Q: What chemical problem does this site pose?

A: The target, an ABM domain-containing protein from Pleosporineae, mixes greasy helix and strand surfaces with charged side chains. A binder must cover the former without burying the latter unpartnered. All structures and binding changes here are computer predictions, with no laboratory measurement behind them.

Q: The target sequence is: MPVLEVTQLRLKGVTAGDAALLDCLSQVRGDLQTNSRFFGCDEDPNLIYIFGIWKSLDAHFEFLASPACSEVLKPQEEILSFQWTVHLEWSSVSSSLLDASYMAIEKIDIDAANIHRFNEAIDRRVQALRSTNSLNITYGWRCDLPPGSYQAVLLTSSGLDGSRDIEAIEKLVIAGNDGCTSVLLHHVWNMEHIPLKLKADQ

The starting nanobody is: QVQLVESGGGLVRPGGSLRLSCAASGSIYIPYDMGWYRQAPGKQRELVARITIAGSTEYADSVKGRFTISRDNAKNAVYLQMNSLKPEDTAVYYCNARSYPDDPLEYWGQGTQVTVSS

Backbone model:
Amino acid sequence: MPVLEVTQLRLKGVTAGDAALLDCLSQVRGDLQTNSRFFGCDEDPNLIYIFGIWKSLDAHFEFLASPACSEVLKPQEEILSFQWTVHLEWSSVSSSLLDASYMAIEKIDIDAANIHRFNEAIDRRVQALRSTNSLNITYGWRCDLPPGSYQAVLLTSSGLDGSRDIEAIEKLVIAGNDGCTSVLLHHVWNMEHIPLKLKADQ
Amino acid sequence: QVQLVESGGGLVRPGGSLRLSCAASGSIYIPYDMGWYRQAPGKQRELVARITIAGSTEYADSVKGRFTISRDNAKNAVYLQMNSLKPEDTAVYYCNARSYPDDPLEYWGQGTQVTVSS
């Protein structure tokens, strides 16, 4: 079953969007064939995100265990410091969000007893927003957690034209007391797109 | 539950060599960082060497050129080749592994004694 890798890295001596950084990331994308996307982070300009598609969780781990891991990733470590990686079930993630110019990422810890409550809450919010807004929202369950641990990752974008309706995106983010704890909320911009966020800030 | 099992310590004369081994078991996660720390009597624990999943290394200045860290990701194992050993290398050596930098899951071995004495 395909999975979406979401990896956070810290920049070392380079800036998000720099040509040298993008060249390095593009080389890794070509080597791994993960069709990956590269995002900078509004909340911390020293952070980036890589979204990559693996045909399975085992495929990613087999790569990491192989001699190719060092050959492919070591040059990247000269300018990037690994922070964390999570894997989401692909069937629950819309591929159109990977092409967004701007989106929100939210990680939510869910108590096992509240999974049904969470599913109901997210379904209601998605339904409401689809009927009144031009926003895309999806979420994926982590598939790399031990049994009994649950985390969802929500991805929200403001249209396909690169609109930066930050207020609408912030309203889509689920945080709350429904047996769920938001442990991360970041707003990210596609480093390979024209920066519509900077243009809109004028 | 992850367990770190160290081996390879012992008594060696100055100028000798030892190879330390440490394997992680009990988890399906491949640790991003693995490494070795040491603590001599009356001193604070210090980093000796660290290696990332991709093979990038960091060494304490006192061991550069004499010690080599390596890892085998398929076995979740890390190794420390210690050459040209000196009496000041005498310490308890601890294996360390971290699954993710932001993950509270940091693991320590129980330590293995290395003694360099004539």

With each chain numbered sequentially, how do they meet?

A: The nanobody's Y32, T52 and S56 hydrogen-bond to target E77. Binder I30, I53 and A54 lie against the target's helices, and Y100 rests on strand residues F82 and T85. This is our first reference, the design against which mutants are compared.

Q: What does A54S in CDR2 do?

A: It is predicted to impair binding severely. The alanine packs against target L73 and E77, whereas the serine mutant has no reliable docked structure. A hydroxyl may be costly to bury beside leucine.

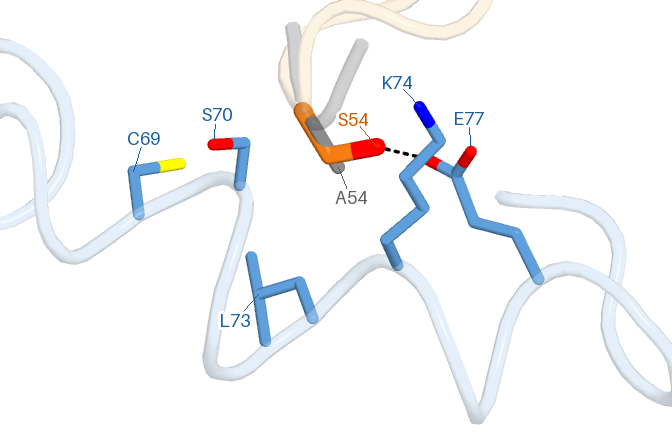
A54S near target L73 and E77, with the old side chain gray, the new one orange and target residues blue. These views use one predicted model apiece and draw its polar contacts as dashes; the discussion ignores those that don't recur across predictions.

Q: And Y32L/G55L/S56L, across CDR1 and CDR2?

A: Predicted affinity decreases. L55 reaches target S70, and L56 lies against target K74 and E77, but L32 loses the tyrosine's contact with target F82. Neither L32 nor L56 can hydrogen-bond to E77, and binder Y29 loses its bond to target D144. The added packing seemingly cannot repay these losses.

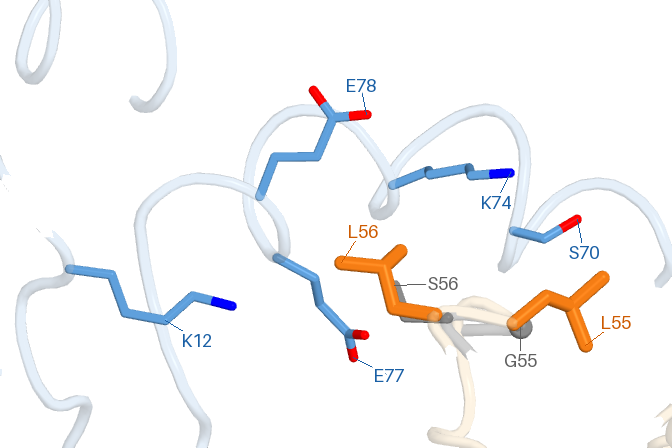
S56L and G55L with target S70, K74 and E77.

Q: How does A54N fare?

A: It comes out far behind in the prediction, with no dependable placement on the target. Like serine, asparagine is larger and more polar than alanine, suggesting that the spot by target L73 suits a small nonpolar group.

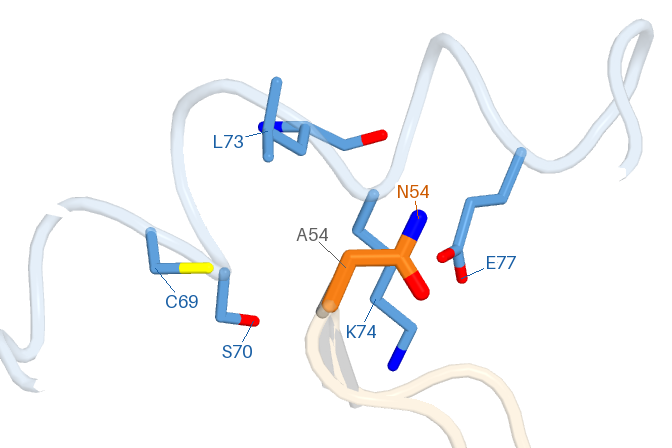
A54N laid onto the reference pose, near target L73 and E77.

Q: What about Y32R/I53G/S56N?

A: This mutant is predicted to bind much more weakly. It alters two hydrogen-bond partners of target E77 and removes the isoleucine covering target L64. Arginine could in principle pair with glutamate, but no credible complex emerges, and the blame cannot be divided.

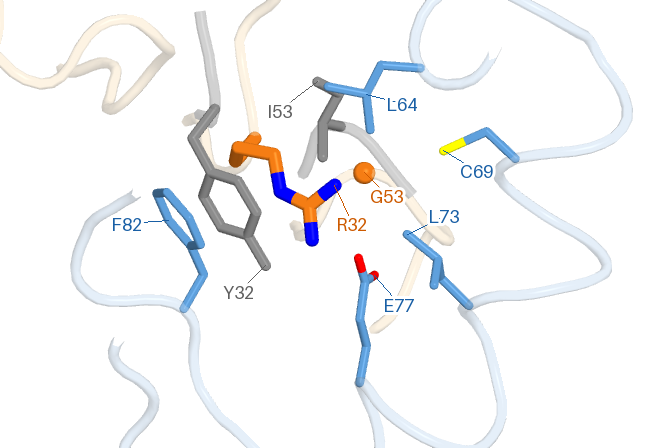
Y32R and I53G with target L64, E77 and F82.

Q: What happens with S56D alone?

A: It is expected to reduce affinity sharply, and the docking becomes uncertain. Serine donates a hydrogen bond to target E77. Aspartate normally cannot, and probably repels that carboxylate too.

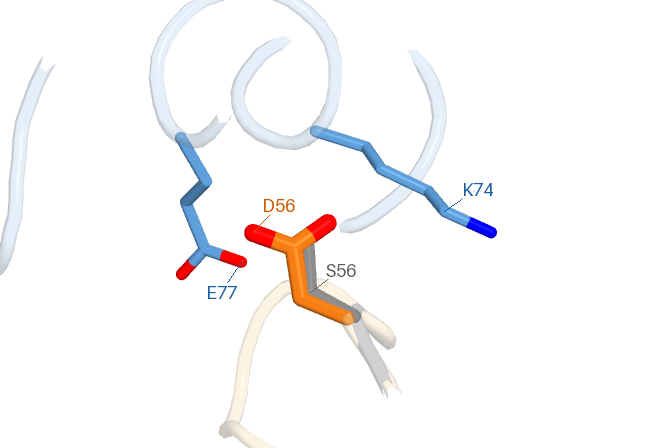
S56D laid onto the reference pose, beside target K74 and E77.

Q: And Y29E in CDR1?

A: Predicted affinity falls steeply. The tyrosine packs on target D144 and hydrogen-bonds to its backbone. The glutamate lies against target F61 instead, and binder Y32 loses its bond to target E77. A negative charge plausibly suits neither the aspartate nor the aromatic ring.

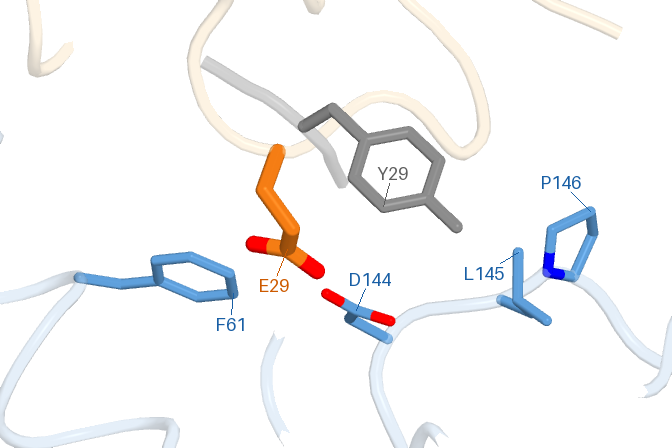
Y29E with target F61 and D144.

Q: What does G55W do in CDR2?

A: It is predicted to impair binding greatly. The glycine only grazes target K74, and the mutant finds no convincing binding position. So slight a contact explains little, though the loop may not accommodate a bulky ring.

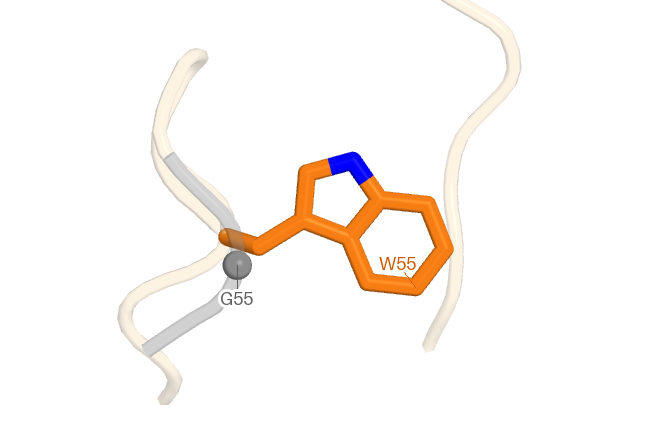
G55W, with no target residue close enough to draw.

Q: How about I28L/T52I/S56K?

A: The prediction puts it far behind, with no trustworthy complex. I28 in CDR1 has no lasting target contact, but T52 and S56 both offer hydroxyls to target E77. Losing both is a likely cause, and lysine's opposite charge brings no apparent rescue. The starting design remains the reference.

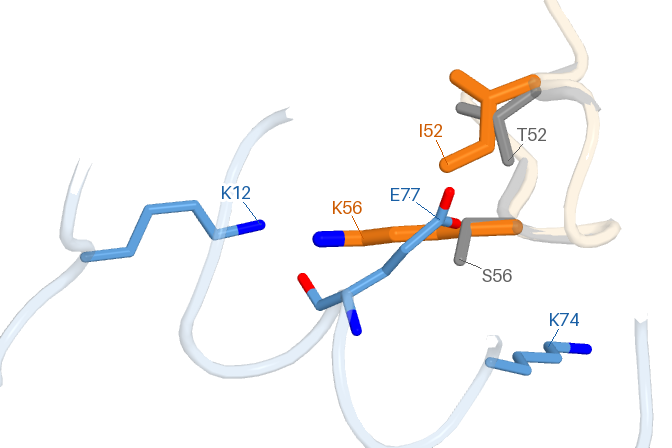
S56K and T52I laid onto the reference pose, near target K12, K74 and E77.

Q: What about Y29S/Y100I/P104G, across CDR1 and CDR3?

A: This mutant is predicted to bind more tightly and becomes the reference. I100 keeps the tyrosine's contacts with target F82 and T85, S29 lets go of target D144, and position 104 stays clear of the target.

The nanobody also shifts. Its I30 moves from target A65 to F61, A54 trades target E77 for C69, and R98 gains a hydrogen bond to target F82's backbone while N73 loses one to target L64's. Smaller side chains may permit a better fit, but no single mutation can be credited.

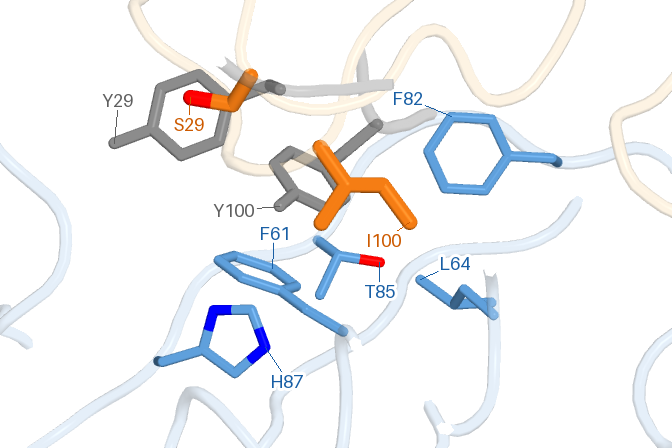
Y100I and Y29S with target F61, F82 and T85, the old binder laid onto the new pose.

Q: What does I28G do on that background?

A: It is expected to enhance affinity and is carried forward. The isoleucine has no stable contact, and the glycine merely brushes target F61. That hardly explains the gain, which might come from added freedom in CDR1.

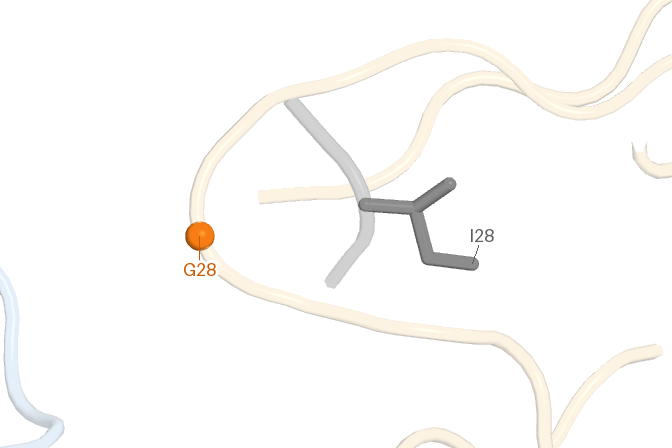
I28G, the old binder laid onto the new pose, with no target residue close enough to draw.

Q: And G28A/I30L/R98L?

A: Predicted affinity decreases greatly, so the reference stands. A28 still skims target F61, but L30 leaves that ring for target L64. In CDR3, L98 packs on target F82 without arginine's hydrogen bond to its backbone.

Binder I53 and N73 gain helix contacts, yet S56 loses packing on target E77, and D102 loses both packing on target W84 and a backbone bond with target T85. A loosened hold on the strand may outweigh the gains.

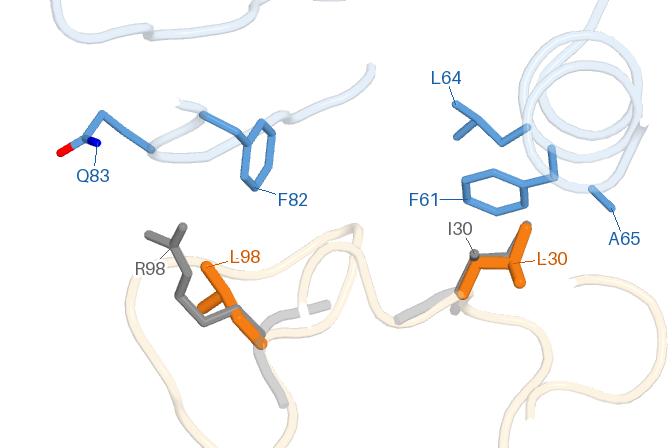
I30L and R98L with target F61, L64 and F82.

Q: How does P101S in CDR3 fare?

A: It is predicted to improve binding, making it the new reference. Proline rests on target D144, whereas serine hydrogen-bonds to target R142, plausibly a better match for this charged loop. Binder P31 now packs on target L64, and framework N73 regains its contacts with target L64 and A65. Binder Y32 releases target E77 and F82, and R98 loses its bond to F82, so those interactions appear dispensable here.

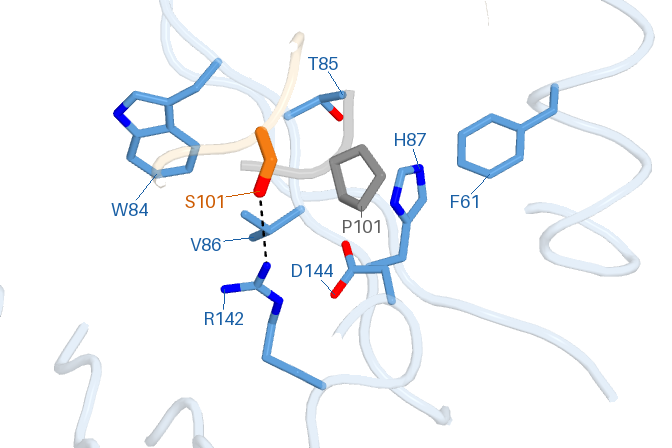
P101S with target R142 and D144.

Q: What about A54L/G55E/S56K?

A: It is predicted to bind far more weakly. L54 still packs on target L73 and E77, exchanging K74 for C69, while E55 only grazes target S70 and K74. K56 touches target E77 without serine's hydrogen bond and brings positive charge close to target K12. Framework A74 also loses its backbone bond with target A65. Crowding and repulsion may both contribute.

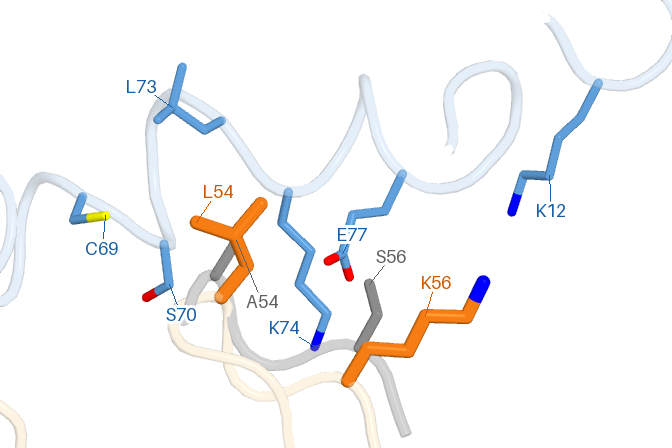
A54L and S56K with target K12, C69, L73 and E77.

Q: What does D102G in CDR3 do?

A: It is expected to reduce affinity. The aspartate packs on target W84 and V86 and forms salt bridges with target K107 and R142, none of which glycine retains. The bonds from binder S101 to target R142 and binder A74 to target A65 also disappear, suggesting that D102 steadies the wider interface.

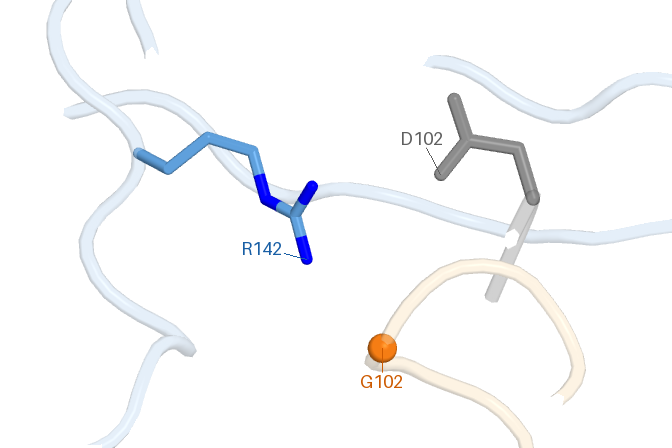
D102G near target R142, the old binder laid onto the new pose.

Q: And D102Y?

A: It comes out behind in the prediction. Tyrosine only brushes target R142, without the salt bridges or strand packing, and binder S101 and P31 lose their holds on target R142 and L64. Binder Y32 regains target E77 and F82, and I53 reaches target C69, apparently without compensating. Since both glycine and tyrosine fall short, the negative charge probably matters.

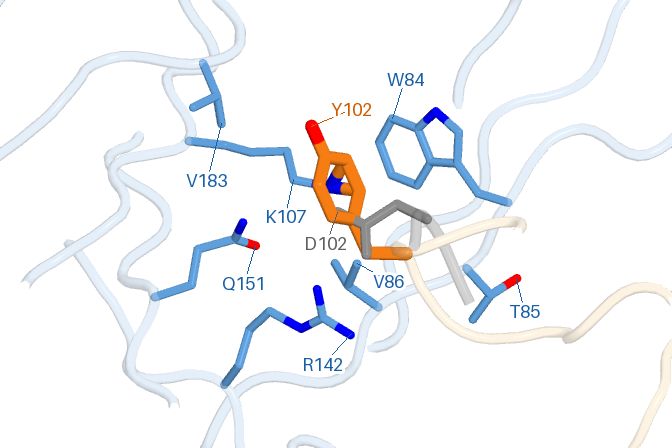
D102Y with target W84, V86, K107 and R142.

Q: Which design is best overall?

A: I28G/Y29S/Y100I/P101S/P104G is predicted to bind far more tightly than the start, with a confidently modelled interface.

Its sequence is: QVQLVESGGGLVRPGGSLRLSCAASGSGSIPYDMGWYRQAPGKQRELVARITIAGSTEYADSVKGRFTISRDNAKNAVYLQMNSLKPEDTAVYYCNARSISDDGLEYWGQGTQVTVSS

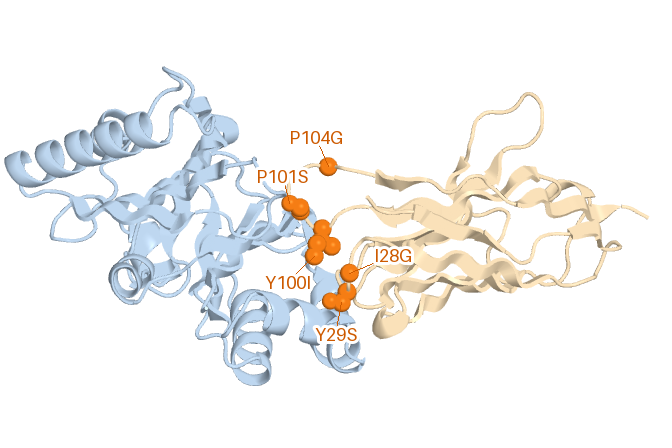
The final complex, target pale blue and binder pale orange, with side chains that differ from the start as orange spheres.

Q: What does this target want from a binder?

A: On the helices, the predictions favor small hydroxyl side chains at binder positions 52 and 56 for target E77, alanine at 54 against target L73, and glycine at 55. Nonpolar I30, P31 and I53 cover target F61 and L64, while framework N73 and A74 hydrogen-bond to the helix backbone.

On the strands and nearby loop, they favor I100 against target F82 and T85, with a backbone bond to T85, serine at 101 for target R142, and aspartate at 102 between target K107 and R142. Glycine is favored at 28, while S29, I100 and G104 are supported only as a group.

The predictions argue against polar or larger residues at binder position 54, tryptophan at 55, replacing the hydroxyl at 56, glutamate at 29, and removing the charge at 102.